# Designing a minibinder against a PadR family regulator

The surface this binder covers has two parts: a group of helices, where hydrophobic side chains are bordered by lysines and an arginine, and an extended segment near the N-terminus. It belongs to the target, a transcription regulator PadR N-terminal domain-containing protein.

Target sequence: MKKKESILTNLTKLYTLSLLKKKSRHGYDIITTFSARTGKKLSPGQIYPLLDQMKKDGLLRVTIEFQGDRKRKVYSITEKGKKLYNHISDIIKDIIS

Starting binder, 65 residues: DNVIAIIFSEEDKERLRRVLPAVGFDAFLAVLREILRRQGFSDLDIEMLVEVFRDVYEEKVEEAQ

Co-folded model of the target and the binder:
Amino acid sequence: MKKKESILTNLTKLYTLSLLKKKSRHGYDIITTFSARTGKKLSPGQIYPLLDQMKKDGLLRVTIEFQGDRKRKVYSITEKGKKLYNHISDIIKDIIS
Amino acid sequence: DNVIAIIFSEEDKERLRRVLPAVGFDAFLAVLREILRRQGFSDLDIEMLVEVFRDVYEEKVEEAQ
Repeated sequence: MKKKESILTNLTKLYTLSLLKKKSRHGYDIITTFSARTGKKLSPGQIYPLLDQMKKDGLLRVTIEFQGDRKRKVYSITEKGKKLYNHISDIIKDIIS
Repeated sequence: DNVIAIIFSEEDKERLRRVLPAVGFDAFLAVLREILRRQGFSDLDIEMLVEVFRDVYEEKVEEAQ
């Protein structure tokens, strides 16, 4: 497997952590926020399996909310997720400095 | 875990660091997009990383206030 494929997976993970660092979000909110900011479409088929893996890795926590009659998953960043984001954020700050 | 270090060679980092003080953040992002595009990243992945860089830059600017 090429490093670029691993990097692509990590870039989507990194973006997801950056959004959830700010506040908890529904999975759909992650998709729509990306589209609103960039004009690009983020596929649900890409993001939802990634969210499940990140939960399994302990980077995210999931809770259930009801919006009317519908049950929705709410994703929240964990302390482990914050540590990962902050590590990468520090590397980026070094580049920007 | 060092995703950024793998993507960005020391040469790429030096190039990015030179352009920011000389030209500004919009030019920095243009160089960043060029580096990623030449490495074969999709537009989707490029814009994901651009948004993370923008968030980090805005945090740094706010901390300097």

The binder's third helix supplies most of the initial interface, running across target Leu11, Tyr15, Phe34, Ile92 and Ile96, while its strand lies beside target Ile7. Each round makes a substitution in the template, meaning the best design so far, and is judged against it. Structures and outcomes alike are computed, with each verdict coming from a modelled interface rather than an experiment.

## Round 1: E59L

E59L, in the third helix, is predicted to be neutral. Binder Glu59 forms a salt bridge with target Lys21, whereas leucine finds no stable partner. The bridge from binder Glu63 to target Lys93 also disappears, suggesting that these charge pairs contribute little here. The template keeps Glu59.

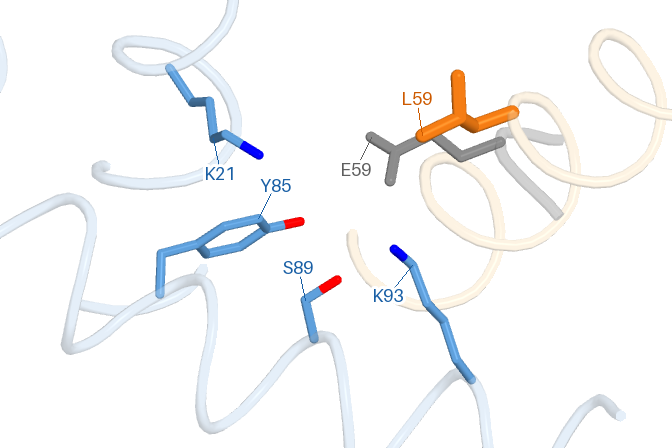
E59L beside target Lys21, Tyr85, Ser89 and Lys93, with the old side chain in gray, the new one in orange and target residues in blue. These views use one predicted model apiece and draw its polar contacts as dashes; the text counts only contacts that most of the models share.

## Round 2: D55E

Predicted affinity is essentially unchanged by D55E, a turn earlier in the same helix. Glutamate is one methylene longer than aspartate, yet both form salt bridges with target Lys22 and Arg37. These long, flexible partners can probably accommodate either reach. Asp55 stays in the template.

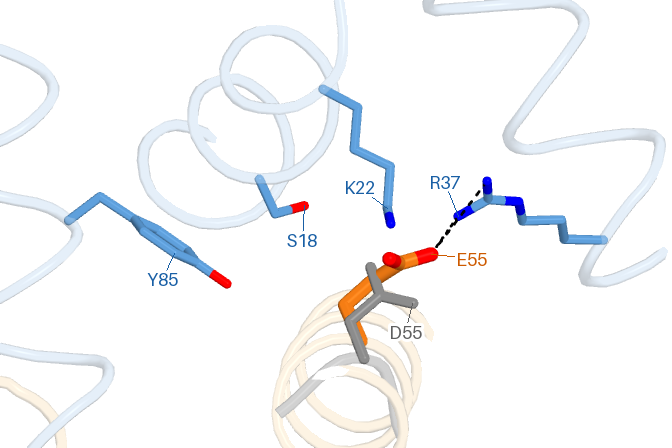
D55E with target Ser18, Lys22, Arg37 and Tyr85.

## Round 3: I6F

I6F, in the binder's strand, is predicted to be neutral. Isoleucine rests against target Ile7, which the phenylalanine ring only grazes. Elsewhere, binder Lys60 gains contact with target Ile96. The added hydrophobic bulk apparently finds nothing to fill, and the substitution is set aside.

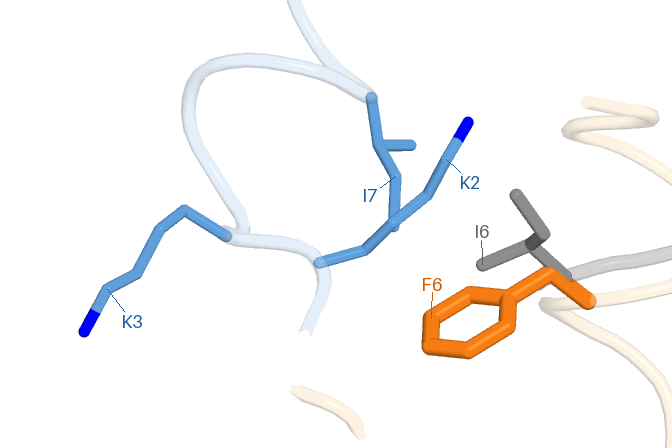
I6F near target Lys2, Lys3 and Ile7.

## Round 4: I6L

I6L likewise leaves predicted binding about the same. Leucine gives up the packing against target Ile7 and merely brushes target Lys3. Together with round 3, this suggests that the exact shape of this hydrophobic side chain matters little in the current template, which retains Ile6.

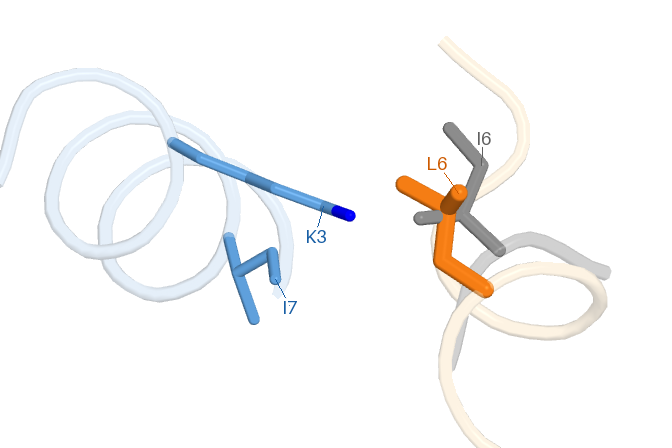
I6L near target Lys3 and Ile7.

## Round 5: E47V

The predicted effect of E47V, in the third helix, is neutral. Valine touches the same target residues as glutamate: Phe34, Thr38 and Lys40. A charged residue can pack through its carbon atoms, and that seems to matter more here than its charge. The template is unchanged.

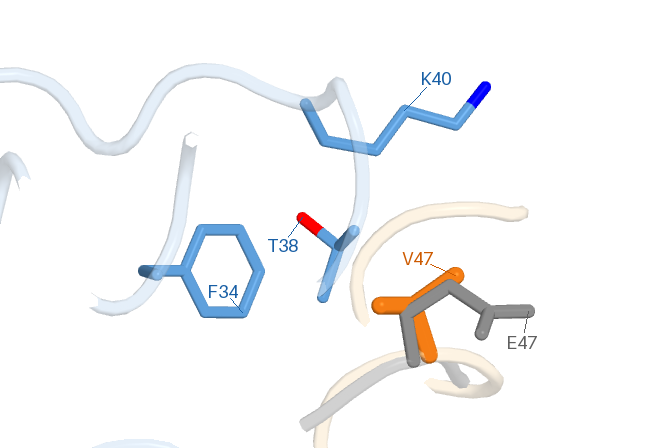
E47V with target Phe34, Thr38 and Lys40.

## Round 6: M48L

M48L is predicted to improve binding. Binder Met48 projects from the third helix into a largely hydrophobic pocket formed by target Thr12, Tyr15, Phe34 and Leu42. Leucine keeps these neighbours and adds target Leu11, while binder Glu59 gains a hydrogen bond to target Tyr85.

Leucine is branched and has fewer rotatable bonds than methionine, so it plausibly fits more snugly and loses less freedom on burial. Leu48 enters the template.

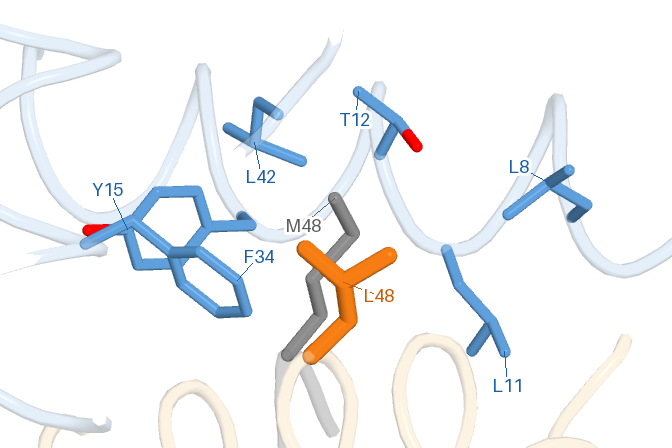
M48L among target Leu11, Thr12, Tyr15, Phe34 and Leu42.

## Round 7: A5E

Predicted affinity increases with A5E, in the binder's strand. Alanine has no lasting contact with the target, but glutamate hydrogen-bonds to target Ser6 and lies against both Ser6 and Leu8.

The pose also shifts. Binder Val3 meets target Leu8 and Thr9, and binder Ile4 forms a backbone hydrogen bond with target Thr9 while leaving target Ile91 and Ile92. Backbone bonds are what join strands into a sheet, so the gain may reflect better strand pairing as well as the new side chain. The substitution is carried forward.

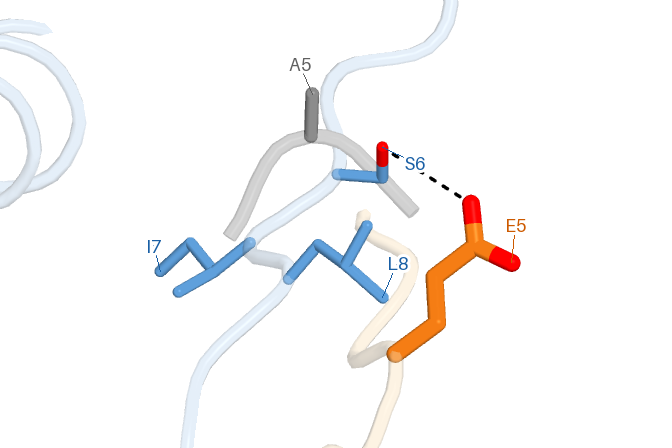
A5E with target Ser6, Ile7 and Leu8, the old binder superimposed on the new pose.

## Round 8: D55H

D55H is predicted to be neutral. In the current template, Asp55 hydrogen-bonds to target Ser18, touches Lys22 and forms a salt bridge with Arg37. Histidine preserves the hydrogen bond and settles against target Tyr15, Ser18 and Leu19. Ring packing may therefore compensate for the lost salt bridge. The template keeps aspartate.

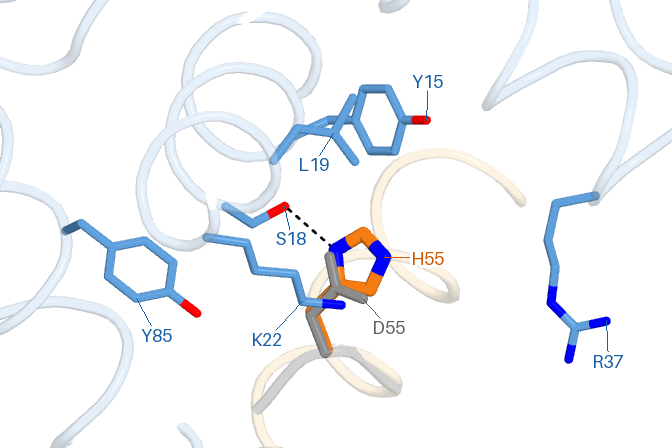
D55H with target Tyr15, Ser18, Leu19, Lys22 and Arg37.

## Round 9: K60M

K60M, late in the third helix, is predicted to be beneficial. Lysine makes only glancing contact with target Lys93, Ile96 and Ser97, whereas methionine packs against Lys93 and Ile96. A flexible nonpolar chain probably suits the isoleucine and the hydrocarbon stem of the target lysine, and it removes a possible repulsion between positive charges. Met60 joins the template.

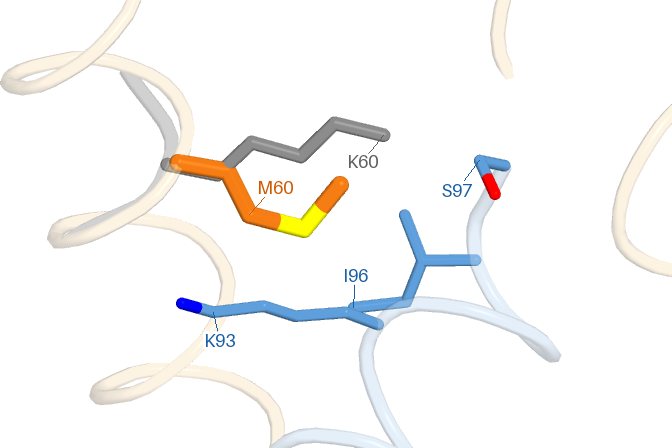
K60M beside target Lys93, Ile96 and Ser97.

## Round 10: F8Y

F8Y, in the strand, is predicted to impair binding. Binder Phe8 sits against target Ile7 and Ile95 and shares a backbone hydrogen bond with target Glu5. Tyrosine leaves both isoleucines, lies against target Glu5 and makes its backbone bond with target Lys3.

Binder Ile4 similarly switches backbone partner, from target Thr9 to Ile7, so the strand pairing slips by two residues. A likely cause is that the added hydroxyl is poorly tolerated in the hydrophobic site. The template retains Phe8.

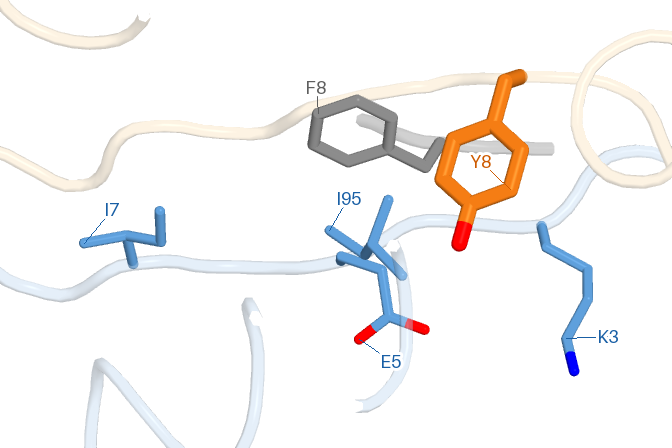
F8Y with target Lys3, Glu5, Ile7 and Ile95.

## Round 11: D55S

With D55S, predicted affinity decreases. Serine loses aspartate's hydrogen bond to target Ser18 and salt bridge with Arg37, and only skims target Ser18, Lys22 and Tyr85. Farther away, binder Asp1 loses its links to target Asn10 and Lys13.

Glutamate and histidine are both tolerated in earlier templates, so position 55 seems to need enough reach to engage the target, whether by charge or by packing. Asp55 is kept.

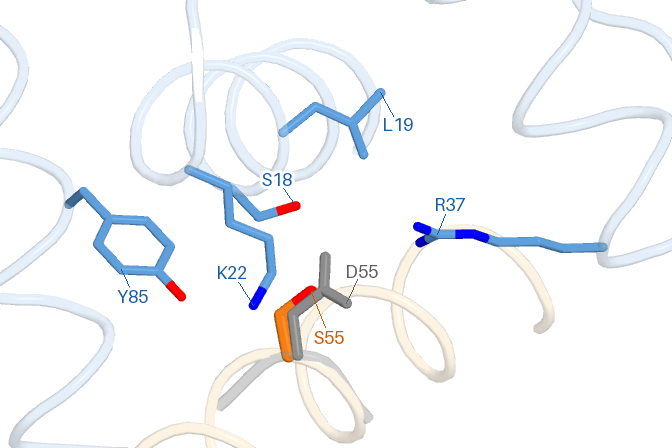
D55S with target Ser18, Lys22, Arg37 and Tyr85.

## Round 12: V3F

V3F, in the binder's N-terminal loop, is predicted to be deleterious. Valine contacts target Leu8 and Thr9, while phenylalanine moves to Asn10 and Leu11. Binder Asp1 loses its polar contacts, and the backbone bond between binder Ile4 and target Thr9 breaks. The ring appears to find room only by displacing its neighbours, so the template keeps Val3.

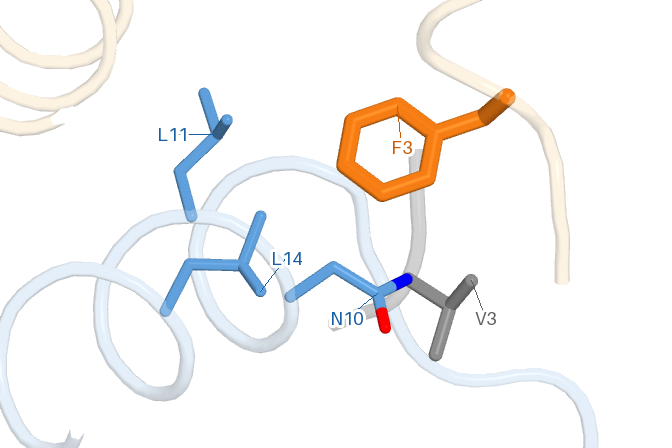
V3F with target Asn10, Leu11 and Leu14, the old binder superimposed on the new pose.

## Round 13: E47Y

E47Y lowers predicted affinity. Where glutamate lies against target Phe34, Thr38 and Lys40, tyrosine keeps only a marginal contact with Thr38. Nearby, binder Leu44 parts from target Phe34, and binder Leu48 from target Leu42. Since valine is tolerated in round 5, the ring's bulk is a likelier problem than the missing charge. Glu47 remains in the template.

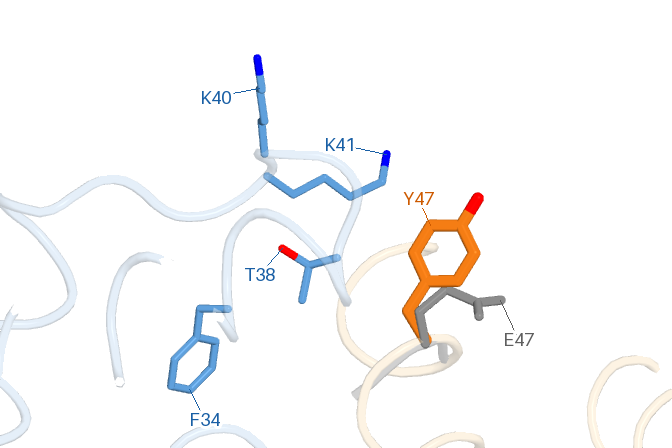
E47Y near target Phe34, Thr38, Lys40 and Lys41.

## Round 14: S9Y

S9Y, at the end of the binder's strand, makes no appreciable difference to predicted binding. Serine scarcely reaches target Lys3 and Lys4. Tyrosine does pack against Lys4, but binder Phe8 loses contact with target Ile7, and the two effects may cancel. The substitution is not adopted.

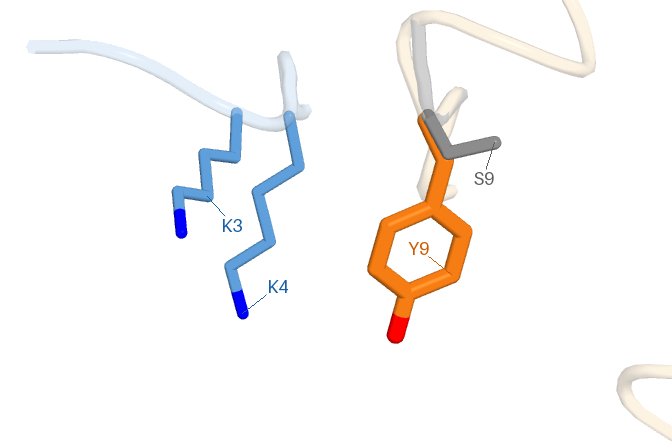
S9Y beside target Lys3 and Lys4.

## Round 15: E51Q

E51Q, in the third helix, is predicted to be neutral. Glutamine loses the salt bridge with target Arg37 but matches glutamate's packing against target Tyr15, Phe34, Arg37 and Thr38. Because the two side chains are almost the same size, the comparison suggests that shape counts for more than charge here. The template retains Glu51.

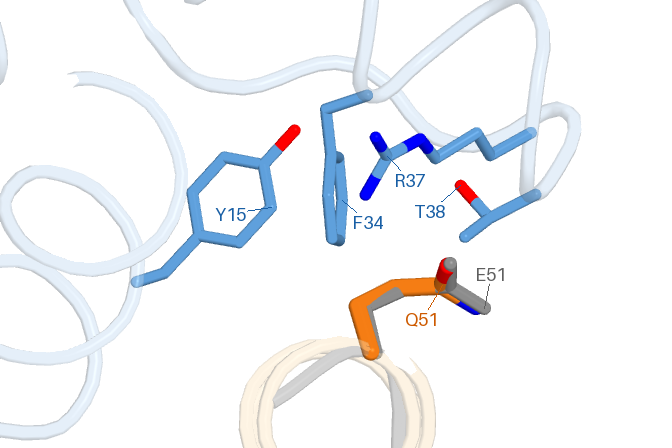
E51Q among target Tyr15, Phe34, Arg37 and Thr38.

## Round 16: D1L

Predicted affinity decreases sharply with D1L, at the binder's N-terminus. Aspartate hydrogen-bonds to target Asn10 and forms a salt bridge with target Lys13. The leucine side chain can do neither and has no persistent contact.

Binder Val3 also leaves target Leu8 and Thr9, and binder Ile4 loses its backbone bond to Thr9. Hydrophobic contacts gained elsewhere, such as binder Leu20 with target Ile96, do not make up the difference. Asp1 probably anchors the start of the strand, and it stays in the template.

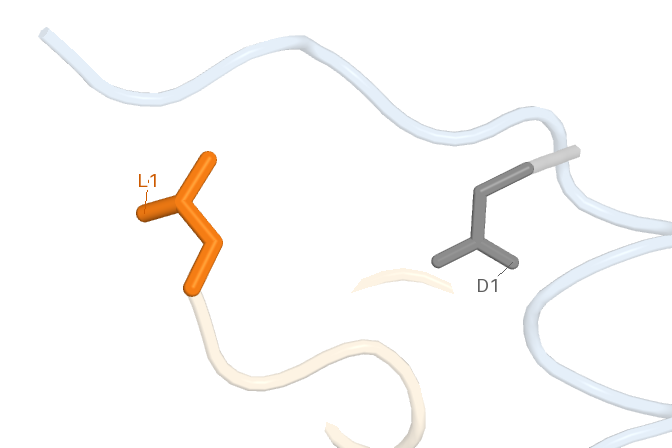
D1L with the old binder superimposed on the new pose and no target residue close enough to be drawn.

## What this target wants from a binder

The best design overall is A5E + M48L + K60M, which is predicted to bind far better than the starting binder.

Final sequence: DNVIEIIFSEEDKERLRRVLPAVGFDAFLAVLREILRRQGFSDLDIELLVEVFRDVYEEMVEEAQ

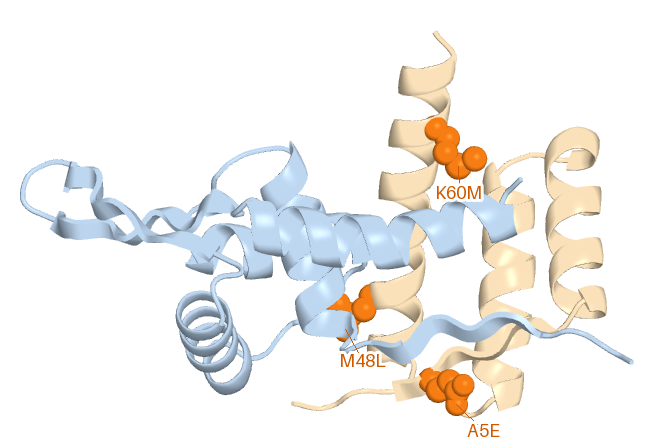
The final complex, with the target in pale blue, the binder in pale orange and the side chains of A5E + M48L + K60M as orange spheres.

Along the binder's third helix, the predictions favor well-fitted nonpolar side chains: leucine at 48, in the pocket around target Tyr15 and Phe34, and methionine at 60, against target Lys93 and Ile96. Binder Val52, Phe53 and Val56 continue this hydrophobic face, although no round tests them. Position 55 favors a side chain that reaches the target, such as aspartate, glutamate or histidine. Charge appears dispensable at 47, 51 and 59, at least when each is changed alone.

Along the target's N-terminal strand, the predictions favor a binder strand held in register. On the binder, this means aspartate at 1 for target Asn10 and Lys13, a compact valine at 3, glutamate at 5 for target Ser6, and phenylalanine at 8 for target Ile7 and Ile95. Binder positions 6 and 9 tolerate the alternatives tried.

The predictions argue against large rings at binder positions 3 and 47, an added hydroxyl at 8, a short serine at 55 and, most strongly, leucine in place of Asp1. The unfavorable substitutions at 1, 3 and 8 all break the backbone bond between binder Ile4 and target Thr9, so a new side chain is best judged by what it does to the surrounding interface as well as by its own contacts.